# A helical minibinder on citrate lyase acyl carrier protein

The surface covered by the binder lay on citrate lyase acyl carrier protein from Desulfovibrio. It combined helical stretches with neighboring loops and offered a mixture of nonpolar side chains, polar groups and exposed backbone.

Target sequence: MSARISALAGTLESNDILITISSVDGGANSVSLSSIVINQFGPAIRAVIDQCLASSGLSGVEVTAQDKGALECTIKARMETAIARYKEKM

Starting minibinder, 87 residues: QSAQDYMSVIIYKVGQLEKDDDKAFDKIMKIFKKYFPKEYEERKNLLGNKKRMKFQIKIFDNNKKILEELEKRVKSKIDFDKIIAEN

Modelled complex:
């Protein structure tokens, strides 16, 4: 199992969020978030991402999220799609 | 609990009923201002364009499970059909 897996969902367009999920060797999951509204809504956005990732059952992944103003339902949609695409490659 | 859930459902329902984008947008903003005034003021720059309205409708159209879960959670608390009909 030496192949790297990655999957993404979303775009960098206004109102969207780009989610990238990549395999890492061992270790815990990690999340990196950037957002145009990080100061006001960063904790709320991060909580949605963390919840989706926890519900996925994935381990040993790095999630990078680049938010351009997505509402919570959009964040969930992109996370679920990225997770599904990642799992298809496992 | 965030008001985003109620606002997202309103965007979708008005967008399904009113196909004229200008009329749909005006109706959505009128409802947000009347029923969610604090959230409207906080987010009006993010919510205040037709591109966001249309993008949000597309998200729900492509992710019906998320819409269904959201509607179940919010319909027990707010009668959206009544609010939309009144405005």
């Amino acid at each position: 199992m030496s192949a790297r897996i990655s999957a993404l969902a979303g775009t960098l367009e206004s109102n969207d969020i780009l989610i990238t999920i990549s395999s890492v060797d061992g270790g815990a999951n990690s999340v990196s978030l950037s957002s145009i509204v990080i100061n006001q809504f960063g904790p709320a956005i991060r909580a949605v991402i963390d919840q989706c990732l926890a519900s996925s059952g994935l381990s040993g992944v790095e999630v990078t999220a680049q938010d351009k103003g997505a509402l919570e339902c959009t964040i969930k949609a992109r996370m679920e799609t990225a997770i599904a695409r990642y799992k298809e490659k496992m | 609990q965030s008001a985003q859930d109620y606002m997202s459902v309103i965007i979708y329902k008005v967008g399904q009923l009113e196909k004229d984008d200008d009329k749909a947008f005006d109706k959505i903003m009128k409802i947000f201002k009347k029923y969610f005034p604090k959230e409207y003021e906080e987010r009006k720059n993010l919510l205040g364009n037709k591109k966001r309205m249309k993008f949000q409708i597309k998200i729900f159209d492509n992710n019906k499970k998320i819409l269904e879960e959201l509607e179940k959670r919010v319909k027990s608390k707010i009668d959206f059909d009544k609010i939309i009909a009144e405005n």

All structures and outcomes here were computed, and none was verified by measurement.

At the start, binder helix 4 ran from the target loops holding N15 and L71 along the target helix spanning E72 to E80. Binder helix 3 met target F41, and helix 1 approached target L71 and E72. Each round made substitutions in the binder and was compared with the best design so far.

## Helix 4 and its surroundings

In round 1, F60->D appeared strongly unfavorable to predicted binding when placed in the starting design. The phenylalanine had rested against target C73, and with aspartate the binder had no reliable placement. A short, charged side chain probably could not replace a ring at this nonpolar contact, since taking a carboxylate out of water is costly.

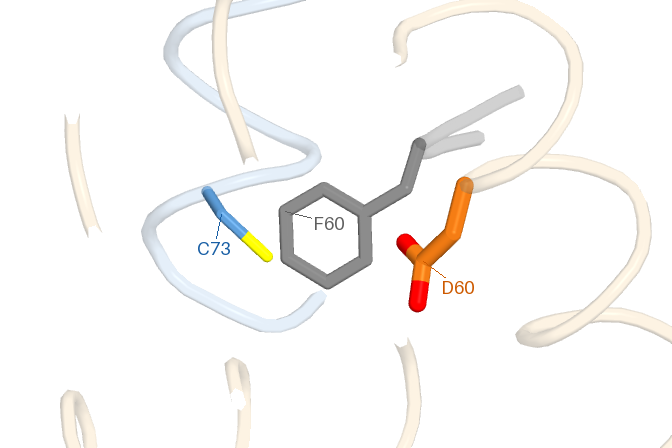
F60->D beside target C73, with the old side chain in gray, the new one in orange and target residues in blue. Here and below, any dashes link polar atoms that lie close in one sampled model; the description keeps to bonds found in a majority of the models.

In round 2, D21->P/L47->F was predicted to be highly unfavorable for binding. Neither original residue had touched the target consistently, so lost contacts did not explain why no clear complex emerged. Proline might have disturbed binder helix 2, but its effect could not be separated from that of the phenylalanine.

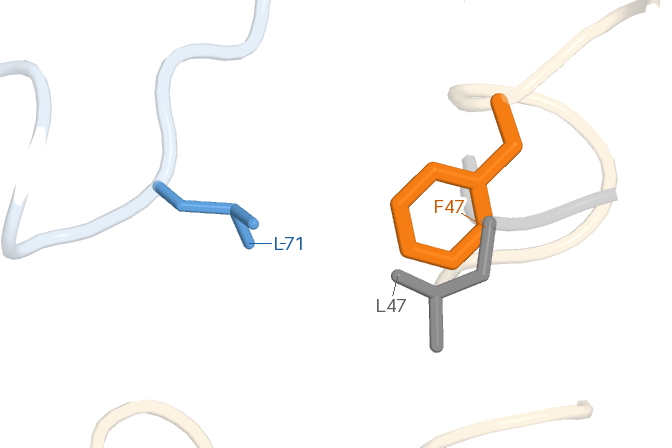
L47->F near target L71.

When introduced in round 3, E42->D/Q56->N greatly impaired modelled binding. Binder Q56 had lain against target L71, whereas E42 had only grazed target Q40 and F41. Both substitutions kept the functional group but shortened the side chain, so lost reach at either site might explain the variant's uncertain position.

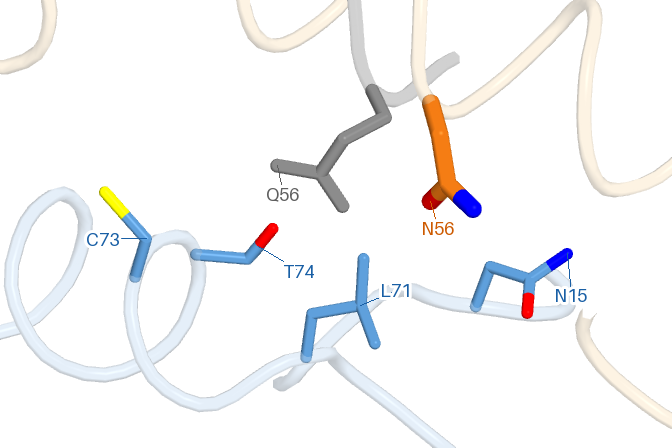
Q56->N among target N15, L71, C73 and T74.

In round 4, predicted binding strength for the I59->V variant was far lower than for the starting design. Binder I59 had leaned on target T74, and the valine variant could not be placed with confidence. The starting interface apparently had little margin for losing even a methyl group here.

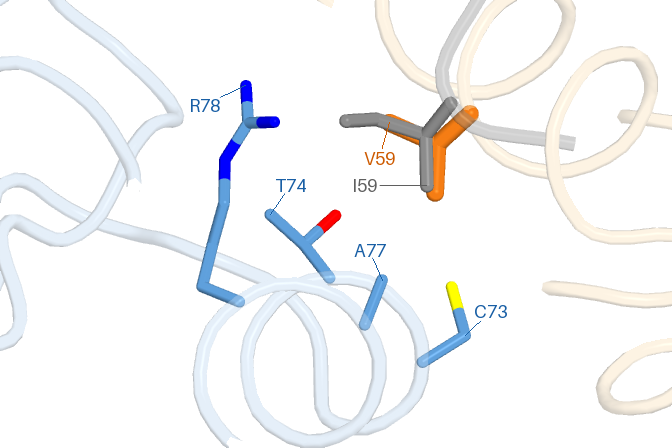
I59->V with target C73, T74, A77 and R78.

In round 5, it seemed that K51->T/Q56->W was very unfavorable to computed binding. Binder K51 had merely brushed target N15, while Q56 had sat against target L71. No dependable arrangement remained. Tryptophan may have been too bulky, although it was not tested alone. The starting design was still the best so far.

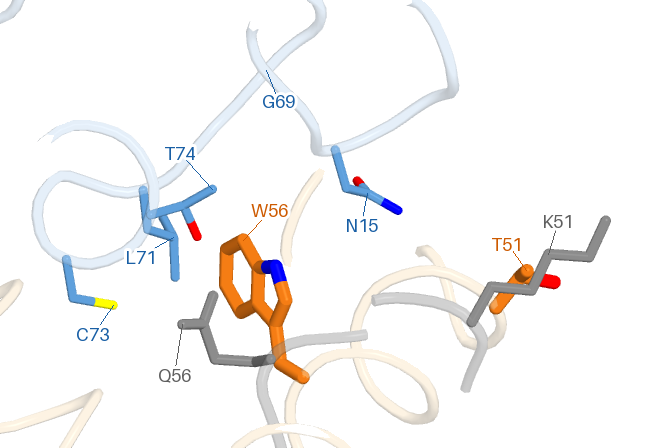
K51->T/Q56->W laid onto the earlier design's pose, near target N15, G69, L71, C73 and T74.

## Target F41 and the neighboring loops

In round 6, Q4->Y/K51->Y was predicted to be highly favorable for binding, and both substitutions were carried forward. Binder Q4 had touched target L71 and hydrogen-bonded to the backbone of target E72. Y4 instead met target F41, a plausible partner for an aromatic ring, while Y51 gave up the lysine's faint contact with target N15.

Elsewhere, binder R43 gained a hydrogen bond to the backbone of target G69, and the backbone of binder L46 gained one to target N15. Binder R52 left those same partners for target S14. The improvement may have reflected this whole rearrangement, and neither substitution could be credited alone.

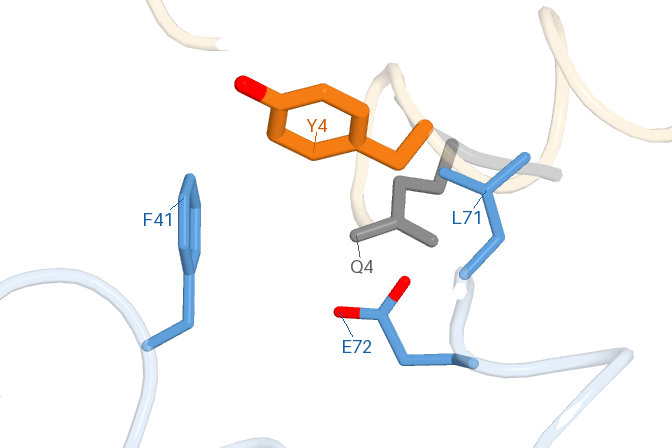
Q4->Y with target F41, L71 and E72.

When added to this new design in round 7, L46->N/I59->N severely impaired predicted binding. Binder L46 had nestled against target N15 and G69, and I59 against target T74 and R78. The variant found no convincing position. Asparagine could in principle have kept the backbone hydrogen bond at position 46, so lost nonpolar surface or weaker helices seemed likelier causes.

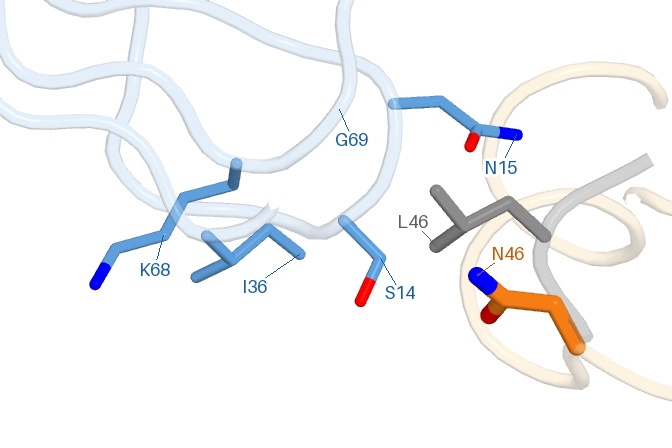
L46->N overlaid on the earlier design's pose, beside target S14, N15, I36, K68 and G69.

In round 8, computed binding strength for Y4->V/I59->R fell far below that of the best design so far. The pair removed the ring touching target F41 and put a positive charge where isoleucine had met target T74 and R78. Repulsion from that target arginine, loss of the ring, or both could have left the complex poorly defined.

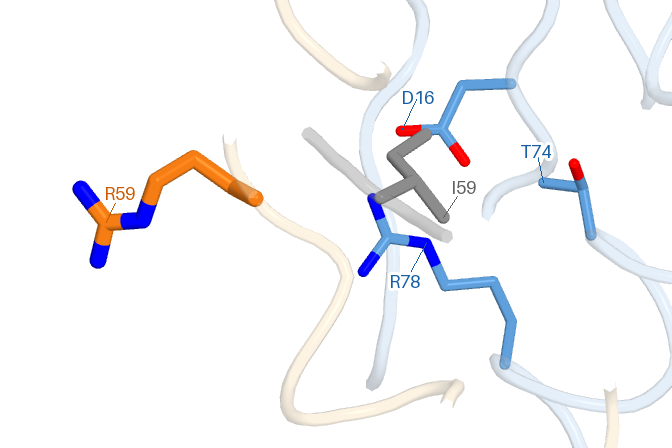
I59->R laid onto the earlier design's pose, near target D16, T74 and R78.

In round 9, R43->E/F60->Y appeared strongly unfavorable to modelled binding. Binder R43 had contacted target F41 and L71 and hydrogen-bonded to the backbone of target G69, but glutamate cannot donate such a bond as arginine does. Tyrosine added a hydroxyl to the ring lying on target L71 and C73. Either change might explain why no trustworthy complex was obtained.

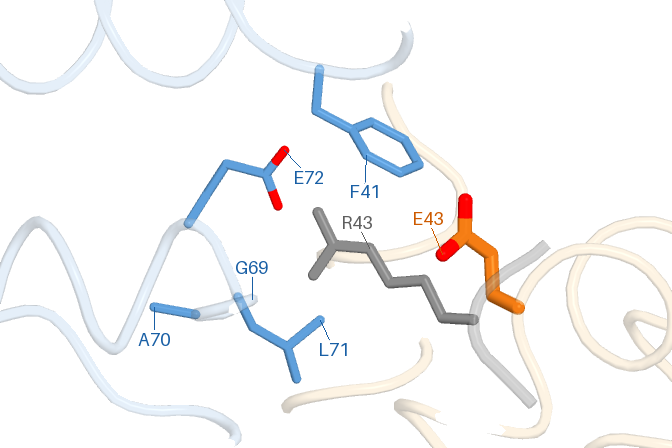
R43->E overlaid on the earlier design's pose, with target F41, G69, L71 and E72.

In round 10, Y4->I/F55->N was predicted to be favorable for binding, and the variant became the best design so far. Binder position 4 moved from target F41 to L71, a good chemical match for isoleucine. Position 55 exchanged a ring against target D16 for a hydrogen bond to the backbone of target S14, which plausibly suited this polar loop.

The binder also shifted. Its E42 backbone bonded to target Q40, L46 reached target V37, and R52 bonded to the backbone of target K68. Hydrogen bonds from binder R43, L46 and Q56 to target G69, N15 and T74, respectively, were lost. With so much moving, the gain belonged to the pair.

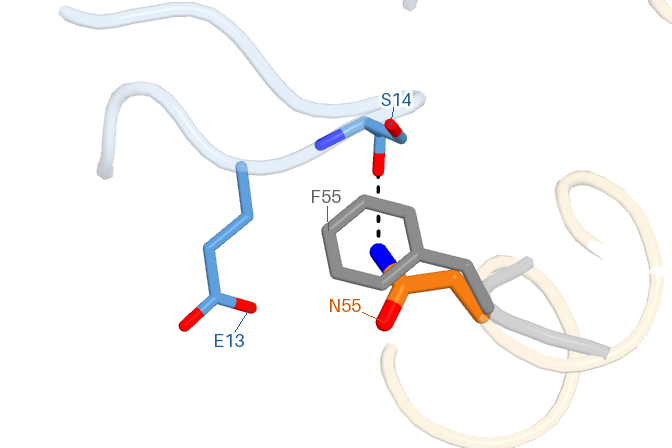
F55->N near target E13 and S14, with the old binder laid onto the new pose.

When introduced in round 11, R52->Y sharply impaired computed binding. The arginine had hydrogen-bonded to target N15 through both backbone and side chain, and also to the backbone of target K68. With tyrosine, the binding mode became unclear. A rigid ring probably could not reproduce arginine's flexible bridge between these loops.

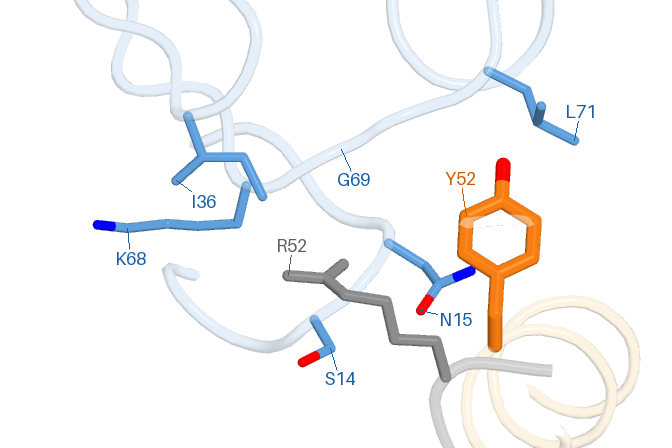
R52->Y among target S14, N15, K68 and G69.

In round 12, predicted binding strength for Q56->H/I59->N was much lower than for the best design so far. Binder Q56 had hydrogen-bonded to target N15 while touching L71, and binder I59 had covered target N15 and D16. The variant lacked a settled position, perhaps because histidine changed the bonding geometry or asparagine offered too little nonpolar surface.

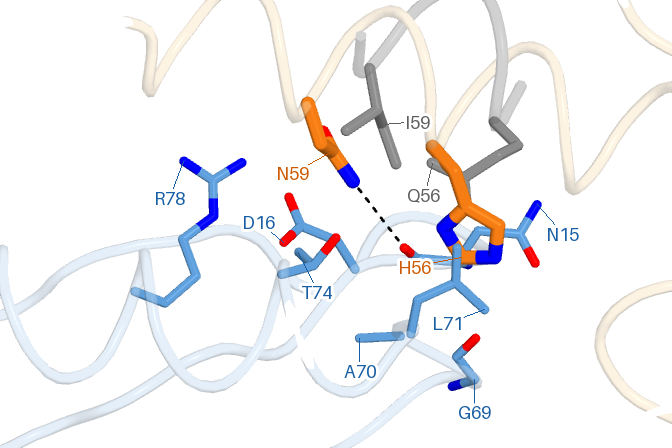
Q56->H/I59->N with target N15, D16, L71 and T74.

## The target helix and the rim of the site

In round 13, it seemed that N63->I was favorable to predicted binding, and it was carried forward. The asparagine had hydrogen-bonded to target R78, whereas isoleucine settled against target T74 and A77. Covering their methyl groups was probably worth more than a polar bond competing with water, and isoleucine also suits a helix better.

Binder Q1 gained a hydrogen bond to target E72, R43 touched target L71, and the L46 backbone regained its bond to target N15. In exchange, binder Q56 fitted less closely against target N15, and I66 left target C73 and T74.

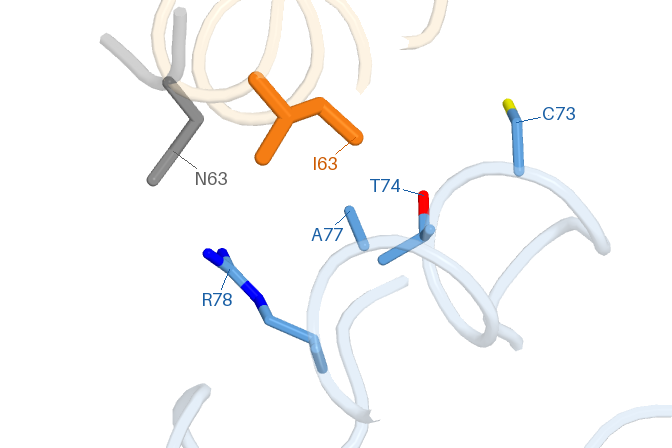
N63->I beside target C73, T74, A77 and R78.

In round 14, L67->R was unfavorable for modelled binding. Leucine had touched target C73, but arginine found no lasting partner. Binder Q56 drew closer to target N15, yet R43 left target L71, I63 left target T74, and N62 lost its hydrogen bond to target R78. A charge at this nonpolar contact apparently loosened the wider interface.

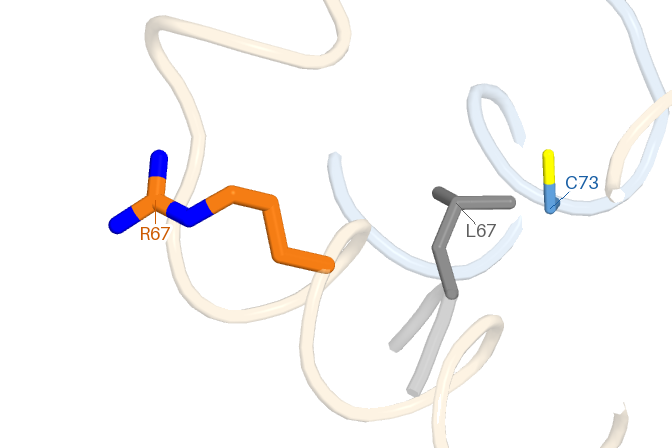
L67->R near target C73.

When introduced in round 15, E18->Y/N55->E greatly impaired predicted binding. Binder E18 lay in a loop without a regular target partner, and N55 by then only skimmed target S14, so the contacts said little about why the placement became unreliable. Glutamate near the acidic target residues E13 and D16 was one possible cause.

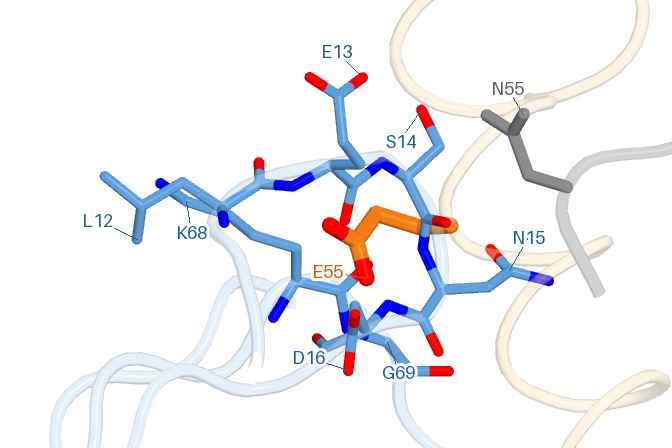
N55->E laid onto the earlier design's pose, near target E13, S14, N15 and D16.

In round 16, computed binding strength for I66->V was about level with the best design so far, and isoleucine stayed. Valine kept the contact with target A77 but lost that with K76. Binder I63 left target T74, while Q56 closed in on target N15. Target E72 lost both its hydrogen bond with binder Q1 and its closeness to the like-charged binder D5, changes that may have offset each other.

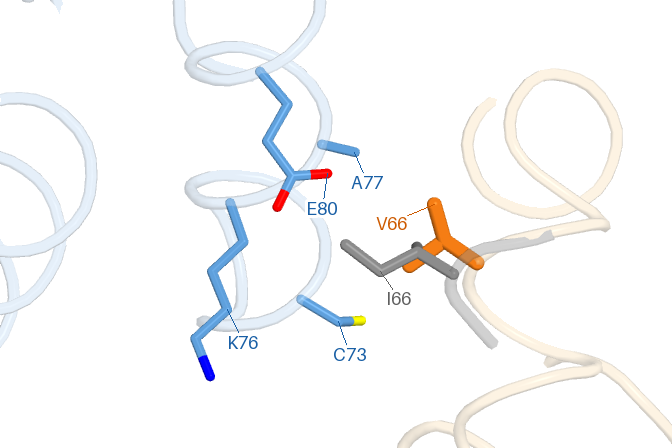
I66->V with target C73, K76, A77 and E80.

In round 17, I59->V seemed inconsequential for predicted binding and was not kept. Valine still touched target D16 and T74, and although it no longer reached target N15, binder Q56 moved against that residue. The same substitution had been very damaging in round 4. The rearranged interface presumably had enough other support to absorb it, a reminder that an outcome depends on its background.

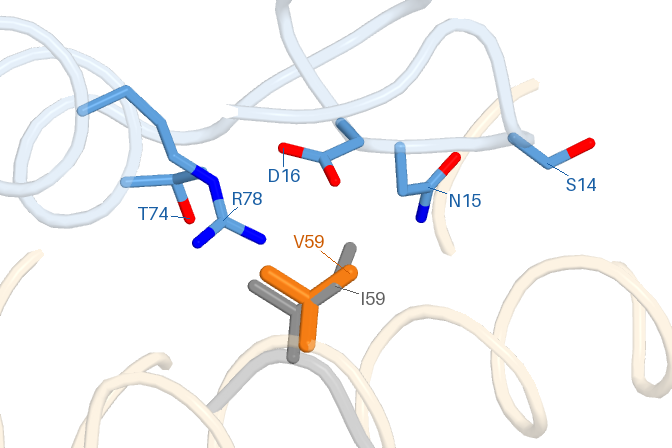
I59->V among target N15, D16, T74 and R78.

## Helix 3 and its partners

In round 18, L46->K/I63->W was predicted to be highly unfavorable for binding. Binder L46 had fitted against target V37 and G69, with its backbone bonded to target N15, and I63 had covered target T74 and A77. No credible complex remained. A charge at the first site or a large ring at the second could have spoiled the fit.

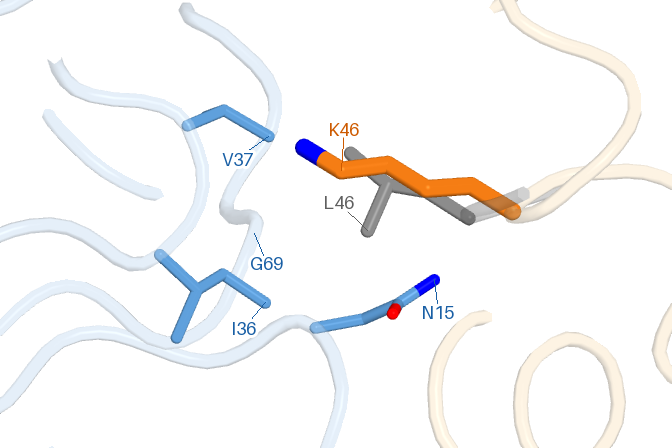
L46->K overlaid on the earlier design's pose, beside target N15, I36, V37 and G69.

When introduced in round 19, E42->K had essentially no effect on modelled binding and was not adopted. Both side chains only grazed target Q40 and F41, which probably explained why reversing the charge mattered so little. At target L71, binder I4 gained a contact as R43 lost one.

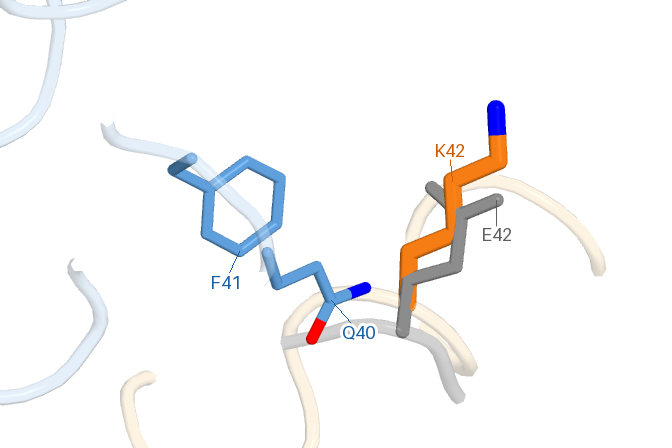
E42->K near target Q40 and F41.

## The interface as a whole

The best design overall came from round 13 and differed from the start by Q4->I/K51->Y/F55->N/N63->I. Its predicted binding was far better than that of the starting design, and its interface was modelled with confidence.

Final sequence: QSAIDYMSVIIYKVGQLEKDDDKAFDKIMKIFKKYFPKEYEERKNLLGNKYRMKNQIKIFDNIKKILEELEKRVKSKIDFDKIIAEN

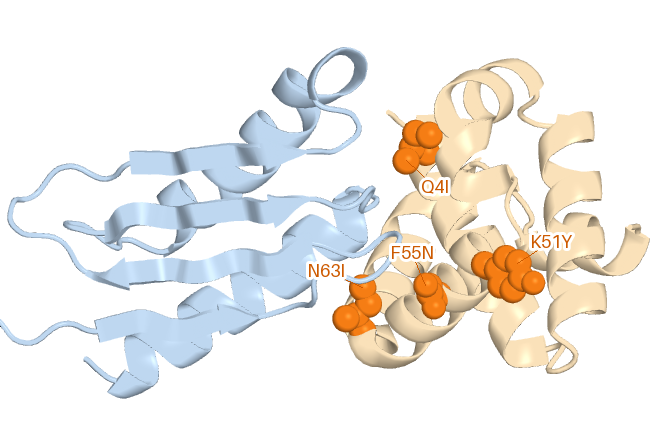
The whole final complex, with the target in pale blue, the binder in pale orange and side chains that differ from the start as orange spheres.

The predictions favored a nonpolar face on binder helix 4, laid over target L71, C73, T74 and A77. Single substitutions supported phenylalanine over aspartate at binder position 60, isoleucine over asparagine at 63, and leucine over arginine at 67. Branched aliphatic side chains suited positions 59 and 66, with isoleucine the safer choice at 59.

At the target loops, the predictions favored hydrogen-bond partners with reach, above all binder R52 bridging target N15 and the backbone of K68. Evidence from paired substitutions, and therefore less certain, supported glutamine at binder position 56, leucine at 46, arginine at 43, a small neutral polar residue at 55, and isoleucine or tyrosine at 4. Position 42 accepted either charge.

On these predictions, the things to avoid were charges on the nonpolar face, loss of the arginine at 52 and, more tentatively, tryptophan at 56 or 63, polar residues at 46 or 59, an acid at 55 and proline within a helix.